# Fitting a nanobody to a mixed polar and nonpolar surface

A surface that mixes hydrocarbon with charge poses a chemical problem: a binder must bury nonpolar groups while replacing the water that polar groups give up. Here the target was a cytidyltransferase-like domain-containing protein from a marine sediment metagenome, and the binder was a nanobody. All structures and changes in binding were computed predictions, unconfirmed by measurement.

Target sequence: MKTVMISGYFDPFHYAHLEYIKKASKLGDNLVCVVSDDKQARMKKGKANEPADKRAEIIDLILMGLGVQHTVYVNTIDETTYVAKVLRQIFPDIFCRGSDKAIEDMPPDEREACEELDIEIVHLDGVQAHGSDFV

Starting nanobody: QVQLQESGGGLVQPGGSLRLSCAASGLTGNIYAMSWYRQAPGKERELVATTLGGGLITQYADSVKGRFTISRDNAKNTVSLQMNSLKPEDTAVYYCNLRLRKGGETDDYWGQGTQVTVSS

The predicted pose of the binder on its target:
């Protein structure tokens, strides 16, 4: 079973998020979608448009409808706006990032986690979502 | 080198319970997933339950949700499957699976399987 991890705010959810999810889901057999919690949204964007549990519910229903084996996890363990602790806990085979993010802009803790745990980083091309919508 | 030791299968009446256990030894990398699969006669092998990474995420097949519980003991590298409210359709050979990664190589390891039979 090959696990792909994606992360983001999904706040509010929009069609570009769906395109991203579909592309990521094809890279493996199992998708873990990490949703930034309300504290992270306020730290990053100044507000949360929807509560994290509602954002997670929407994504869960979409992935059920697509027939994708998945888990949606609200990130309550990272103290920053990034996902380094969740990466270390999940140990995915692939961690996806949006194509609008340069590899040199990756937070050092996330890069270190991927290097130490042999996690493959994949940038998904053609996604029209803004980098601020994805972590 | 890597060895999986399964135990806990057997014969049980409908509505009964069993607990499967799988201990991993000889590990040479990071455990990315420990899972239980099952295969009934004439059917394809199917995922039953999995635990990812350090155990933060657990996942279940729809057919077993609410009845089965996967758990992991990281100190012993052991995964267990508590099976409650067993039904005849749960009859299968249950396989432990370990996904391990070291040095950019990813390997799947399989146990020999343990028979679970749910019958009157």
């Amino acid at each position: 079973m090959k696990t792909v991890m994606i992360s983001g705010y999904f706040d509010p959810f929009h069609y570009a998020h769906l395109e991203y999810i579909k592309k990521a889901s094809k890279l493996g057999d199992n998708l873990v979608c990490v949703v930034s919690d309300d504290k992270q949204a306020r730290m990053k964007k100044g507000k949360a448009n929807e509560p994290a549990d509602k954002r997670a519910e929407i994504i869960d229903l979409i992935l059920m409808g697509l027939g994708v084996q998945h888990t949606v996890y609200v990130n309550t363990i990272d103290e920053t706006t990034y996902v380094a602790k969740v990466l270390r806990q999940i140990f995915p085979d692939i961690f996806c990032r949006g194509s609008d993010k340069a590899i040199e802009d990756m937070p050092p803790d996330e890069r270190e986690a991927c290097e130490e745990l042999d996690i493959e980083i994949v940038h998904l091309d053609g996604v029209q979502a803004h980098g601020s919508d994805f972590v | 080198q890597v060895q999986l030791q399964e135990s806990g299968g057997g014969l049980v009446q409908p509505g009964g319970s069993l607990r499967l256990s799988c201990a991993a030894s000889g590990l040479t990398g990071n455990i990315y997933a420990m899972s239980w699969y099952r295969q009934a006669p004439g059917k394809e092998r199917e995922l039953v339950a999995t635990t990812l990474g350090g155990g933060l995420i657990t996942q279940y097949a729809d057919s077993v949700k609410g009845r089965f519980t996967i758990s992991r003991d990281n100190a012993k590298n052991t995964v267990s499957l508590q099976m409650n409210s067993l039904k005849p359709e749960d009859t299968a050979v249950y396989y432990c699976n370990l996904r391990l990664r070291k040095g950019g190589e990813t390997d799947d390891y399989w146990g020999q399987g343990t028979q679970v039979t749910v019958s009157s």

Numbering runs sequentially along each chain, without an antibody scheme. Edited residues always belong to the nanobody. Each variant was built on and compared with the current lead, initially the starting design.

## 1. Ile57→Val

Ile57, in CDR2, lay against the target's Thr71, Tyr73 and Ile90. With valine, predicted binding was about the same, and the lead stood. The shorter side chain lost Tyr73 but kept the other two, so the missing carbon appeared dispensable.

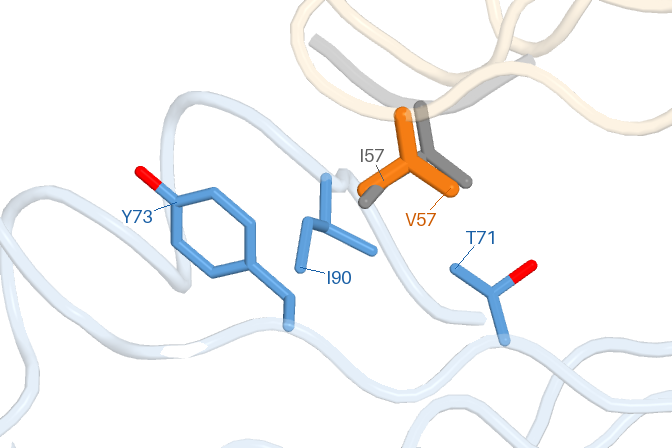
Ile57→Val, with the old side chain gray, the new one orange, and target Thr71, Tyr73 and Ile90 blue. Here and below, any dashes link polar atoms that lie close in one sampled model; the description keeps to bonds found in a majority of the models.

## 2. Gly103→Asn

The backbone of Gly103, in CDR3, hydrogen-bonded to target Asp118. The model found this variant about equally likely to bind, and it was set aside. Asparagine only grazed Asp118, suggesting that the bond mattered little.

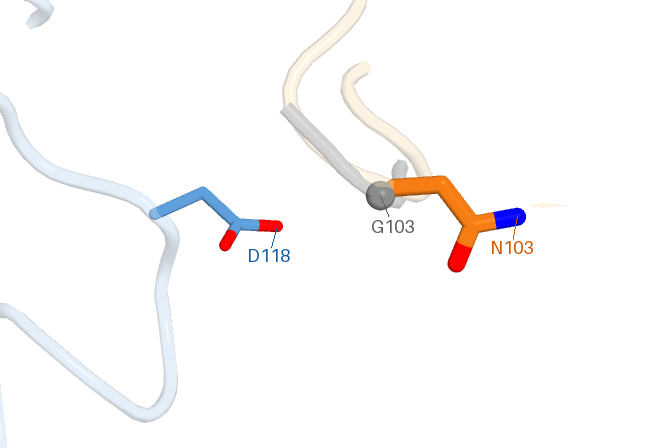
Gly103→Asn beside target Asp118.

## 3. Ile57→Thr

This edit placed a hydroxyl where Ile57 met target Thr71, Tyr73 and Ile90. The variant was predicted to bind worse and had no reliable pose. Threonine and valine are nearly the same shape, so polarity was the likely cost.

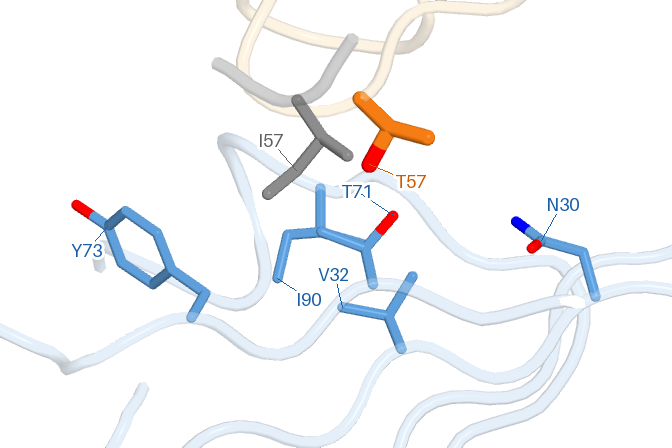
Ile57→Thr among target Val32, Thr71, Tyr73 and Ile90.

## 4. Leu56→Trp

Leu56, in CDR2, rested on target Tyr73 and Gln89. Tryptophan made binding far less likely, by the model. No dependable pose emerged, but the large, rigid ring may have been hard to accommodate.

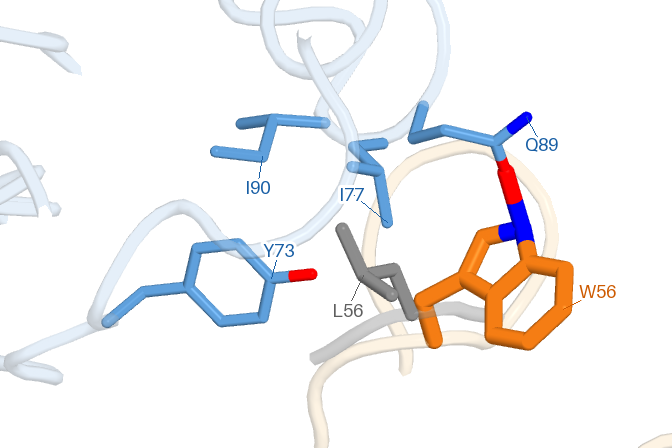
Leu56→Trp near target Tyr73, Ile77, Gln89 and Ile90.

## 5. Leu56→Tyr

A smaller aromatic replaced the same leucine against target Tyr73 and Gln89. Predicted binding was worse, again with an uncertain pose. Together, the two substitutions suggested that this spot suited a compact aliphatic group.

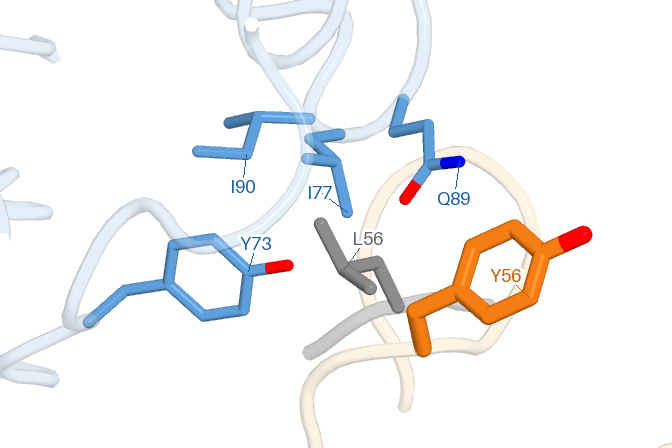
Leu56→Tyr near target Tyr73, Ile77, Gln89 and Ile90.

## 6. Asn30→Arg + Ile57→Val + Gly103→Asn

The nanobody's Asn30, in CDR1, only brushed target Glu116 and Leu117. Ile57 met target Thr71, Tyr73 and Ile90, and Gly103 bonded to Asp118. The combination was predicted to bind better and became the current lead.

Arg30 lay along target Phe91 and Leu117, Val57 kept all three neighbours, and Asn103 made no lasting contact. Arginine's long stem could plausibly cover nonpolar surface that asparagine barely reached. The other edits had been neutral singly, but Arg30 was never tested alone, so the gain belonged to the set.

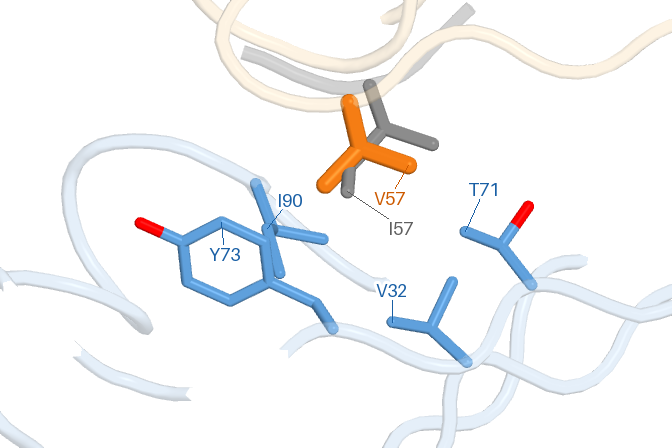
Ile57→Val among target Val32, Thr71, Tyr73 and Ile90.

## 7. Leu52→Asp + Leu56→Arg + Arg99→Lys

Leu52, in CDR2, sat loosely near target residues including Met1, Val32 and Ile90, while Leu56 touched Tyr73 and Gln89. Arg99, in CDR3, bonded to the target's Met1 backbone and formed a salt bridge with Asp93. This variant was far less likely to bind, by the model, and gave no trustworthy pose. Burying new charges in CDR2 may have been costly, though no edit could be singled out.

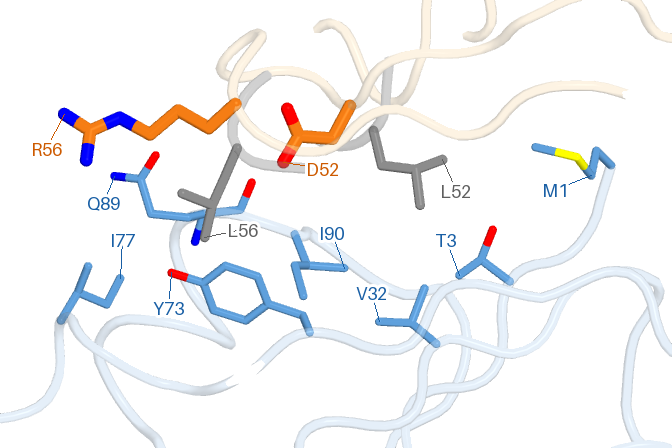
Leu52→Asp and Leu56→Arg, laid onto the earlier pose, near target Met1, Val32, Tyr73 and Ile90.

## 8. Ile31→Phe + Tyr32→Ile + Gln59→Lys

In CDR1, Ile31 skimmed target Phe91, while Tyr32 packed against it and bonded to the Leu117 backbone. Gln59, in CDR2, hydrogen-bonded to target Asn30 and Thr71. The model predicted worse binding.

Phe31 added no packing, Ile32 made only glancing contacts, and Lys59 shifted to target Gln69 and the His70 backbone. The lost bonds and packing may have outweighed new contacts made by the nanobody's Arg101.

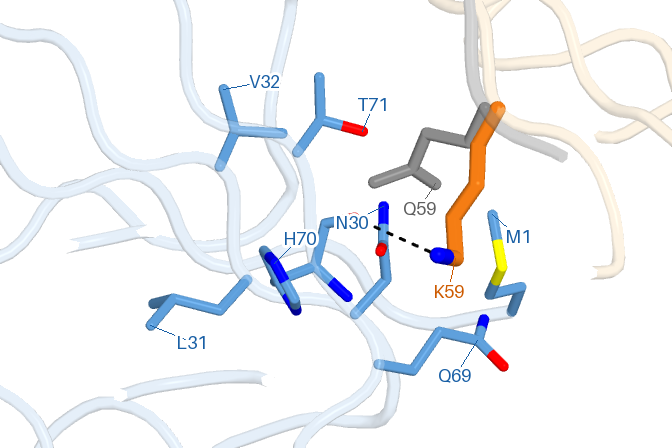
Gln59→Lys near target Asn30, Gln69, His70 and Thr71.

## 9. Arg101→Tyr

Arg101, in CDR3, formed a salt bridge with target Asp93 and bonded to the Asp118 backbone. With tyrosine, the nanobody was predicted to bind far worse, and its placement became uncertain. A neutral ring probably could not replace a long, positive side chain in this acidic region.

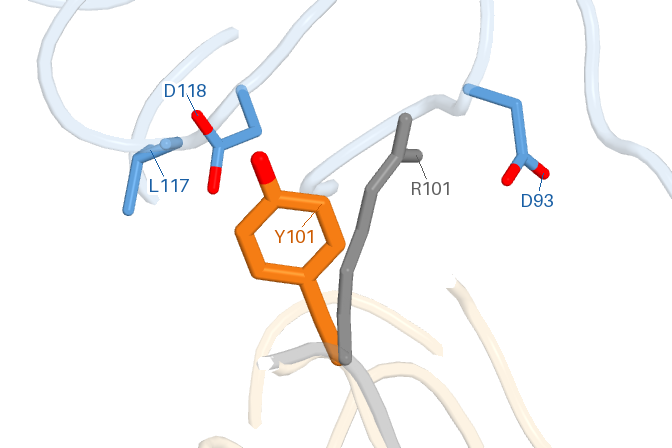
Arg101→Tyr, laid onto the earlier pose, beside target Asp93, Leu117 and Asp118.

## 10. Tyr32→Lys

Tyr32 leaned on target Phe91 and bonded to the Leu117 backbone. Lysine made binding more likely, by the model, and was carried forward. It still touched Phe91, and now bonded to the target's Phe91 and Pro92 backbones and paired with Asp93. A hydrocarbon stem with a charged tip seemingly served both kinds of surface.

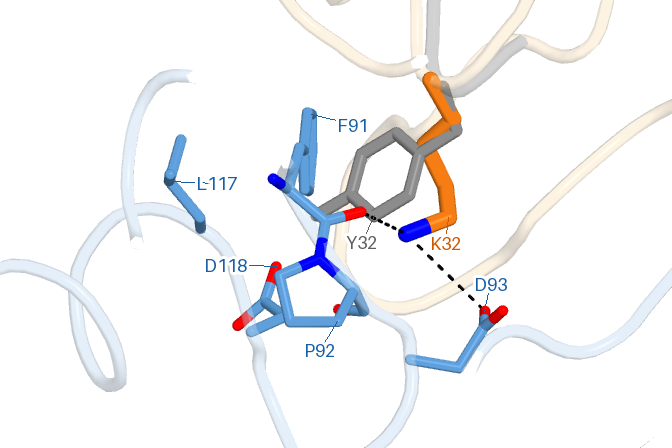
Tyr32→Lys beside target Phe91, Pro92, Asp93 and Leu117.

## 11. Gly54→Lys

Gly54, in CDR2, shared a backbone-to-backbone hydrogen bond with target Gln89. Predicted binding hardly changed, and the lead stayed. Lysine kept that bond and added packing on Gln89, but the nanobody's Arg101 lost its salt bridge to target Asp93, so gains and losses may have cancelled.

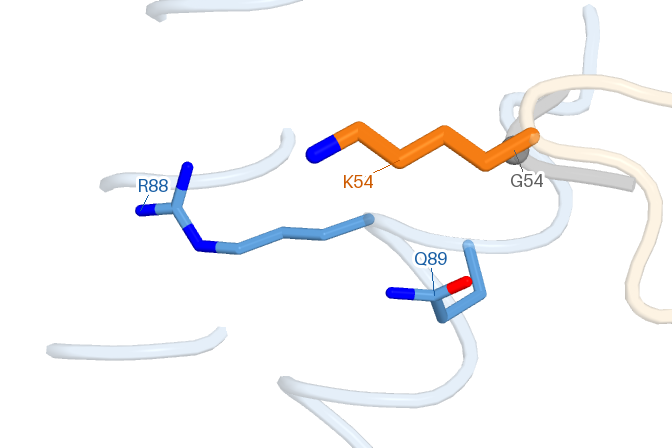
Gly54→Lys beside target Arg88 and Gln89.

## 12. Lys32→Val + Gly53→Arg + Val57→Leu

Lys32 engaged target Phe91, Pro92 and Asp93. Gly53, in CDR2, lightly touched target residues 89 to 91, and Val57 met Thr71, Tyr73 and Ile90. The variant was predicted to bind far worse.

Arg53 reached the target's Arg88 backbone and Phe91, and Leu57 added target Val32. However, the nanobody's Val32 kept only its Phe91 packing, and Gly54 lost its bond to target Gln89. These polar losses offered a likely explanation, although the edits were not separated.

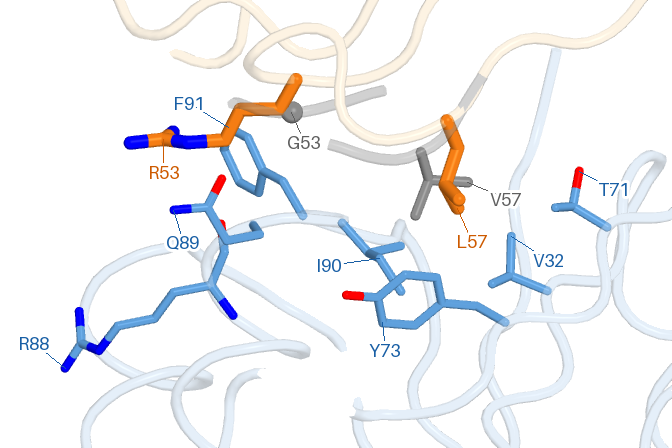
Gly53→Arg and Val57→Leu near target Val32, Tyr73, Arg88, Ile90 and Phe91.

## 13. Leu56→Ile

In the current lead, Leu56 touched target Tyr73, Ile77 and Gln89. Its isomer was about as likely to bind, by the model, and was not adopted. Isoleucine lost only Ile77, consistent with size and nonpolar character mattering more than branching.

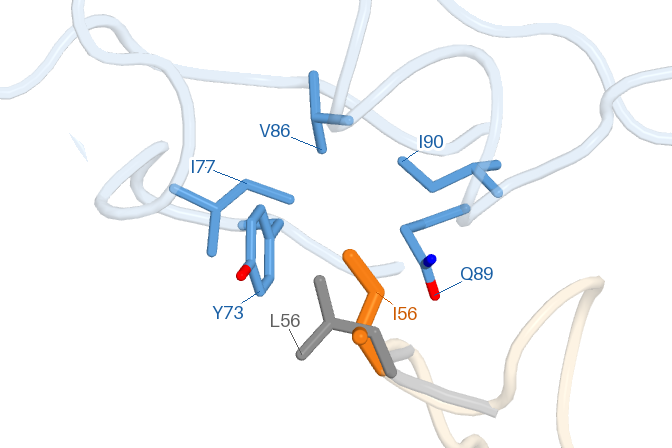
Leu56→Ile near target Tyr73, Ile77 and Gln89.

## 14. Val57→Ile

This reversion restored the original residue against target Thr71, Tyr73 and Ile90. Predicted binding was essentially unchanged, so valine remained. Isoleucine met the same three neighbours, again suggesting that either side chain sufficed.

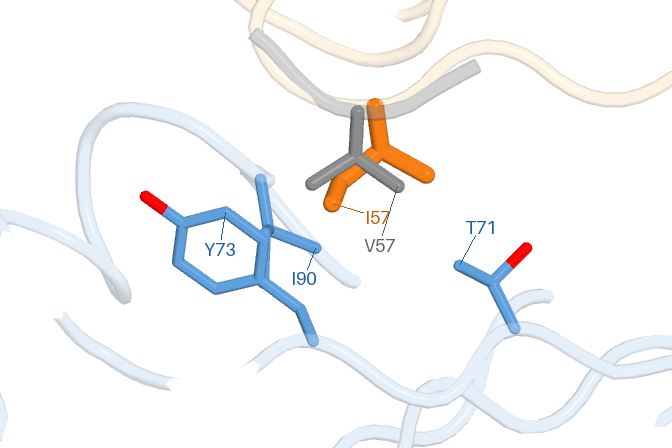
Val57→Ile among target Thr71, Tyr73 and Ile90.

## 15. Arg99→Glu

Arg99 bonded to the target's Met1 backbone and paired with Asp93. The charge reversal was predicted to bind better and became the current lead.

Glu99 kept a bond to the Met1 backbone without the salt bridge. The nanobody's Lys32 gained its own bond to target Met1 and packed on Asp93, while losing its bond to Phe91. With Lys32 and Arg101 already serving that aspartate, removing a third positive charge may have relieved crowding.

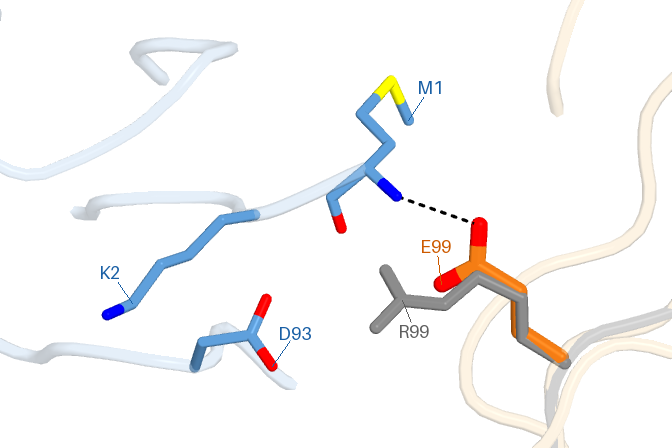
Arg99→Glu near target Met1, Lys2 and Asp93.

## 16. Glu99→Ser

Glu99 was hydrogen-bonded to the target's Met1 backbone. Serine left predicted binding about the same, and glutamate was retained. Since Ser99 made no persistent contact, the previous gain probably came from removing arginine more than from adding a negative charge.

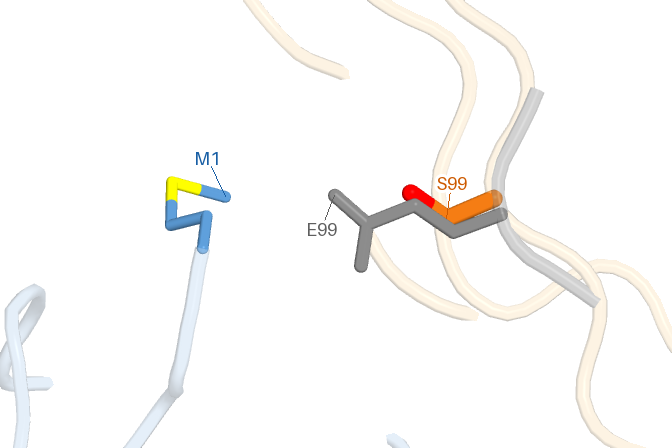
Glu99→Ser near target Met1.

## 17. Leu52→Phe

Leu52 made only faint contact with target Met1, Thr3, Asn30, Val32, Gln89 and Ile90. With phenylalanine the nanobody was more likely to bind, by the model, and the edit was kept.

The ring settled against target Met1, Val32 and Ile90, apparently filling a hollow that leucine had left partly empty. Neighbours adjusted: the nanobody's Leu56 left target Tyr73 and gained a backbone bond to Gln89, while Val57 lost its packing on Thr71 and Gln59 its bond to that residue.

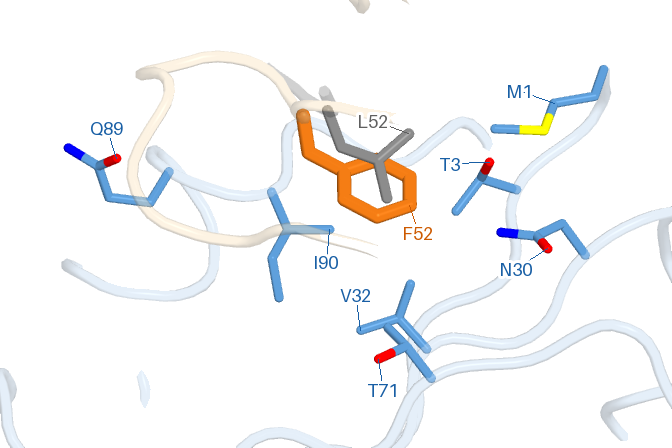
Leu52→Phe among target Met1, Thr3, Val32 and Ile90.

## The final design

The best design carried Asn30→Arg + Tyr32→Lys + Leu52→Phe + Ile57→Val + Arg99→Glu + Gly103→Asn. It was predicted to bind far better than the start, with a confidently modelled interface.

Final nanobody: QVQLQESGGGLVQPGGSLRLSCAASGLTGRIKAMSWYRQAPGKERELVATTFGGGLVTQYADSVKGRFTISRDNAKNTVSLQMNSLKPEDTAVYYCNLELRKNGETDDYWGQGTQVTVSS

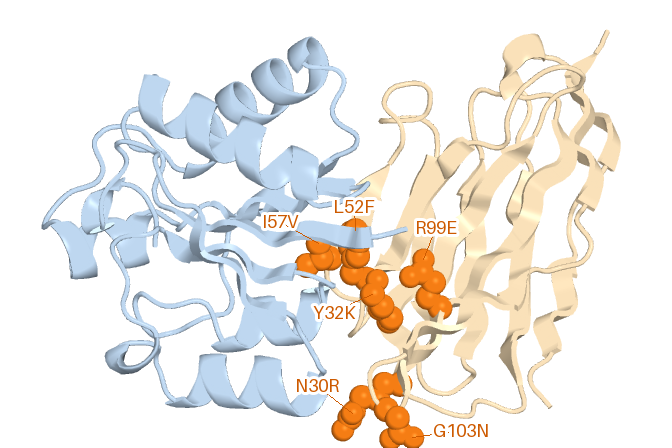
The final complex, with the target pale blue, the nanobody pale orange and the changed side chains as orange spheres.

## What the target wants

The predictions favored nonpolar side chains of matched size in CDR2: phenylalanine at 52 against target Met1, Val32 and Ile90, leucine or isoleucine at 56, and valine or isoleucine at 57. Polar support came from the nanobody's Gly54 backbone, bonded to target Gln89, and Gln59, bonded to target Asn30 and His70.

Around target Phe91 and Asp93, they favored long, positive side chains, namely Lys32 and Arg101. The nanobody's Arg30 also covered Phe91 and finally paired with target Glu116, though its separate worth was untested. Position 99 accepted glutamate or serine, and 103 accepted glycine or asparagine.

The predictions argued against aromatic rings at 56, polar threonine at 57, tyrosine in place of Arg101, and keeping arginine at 99 once Lys32 was present.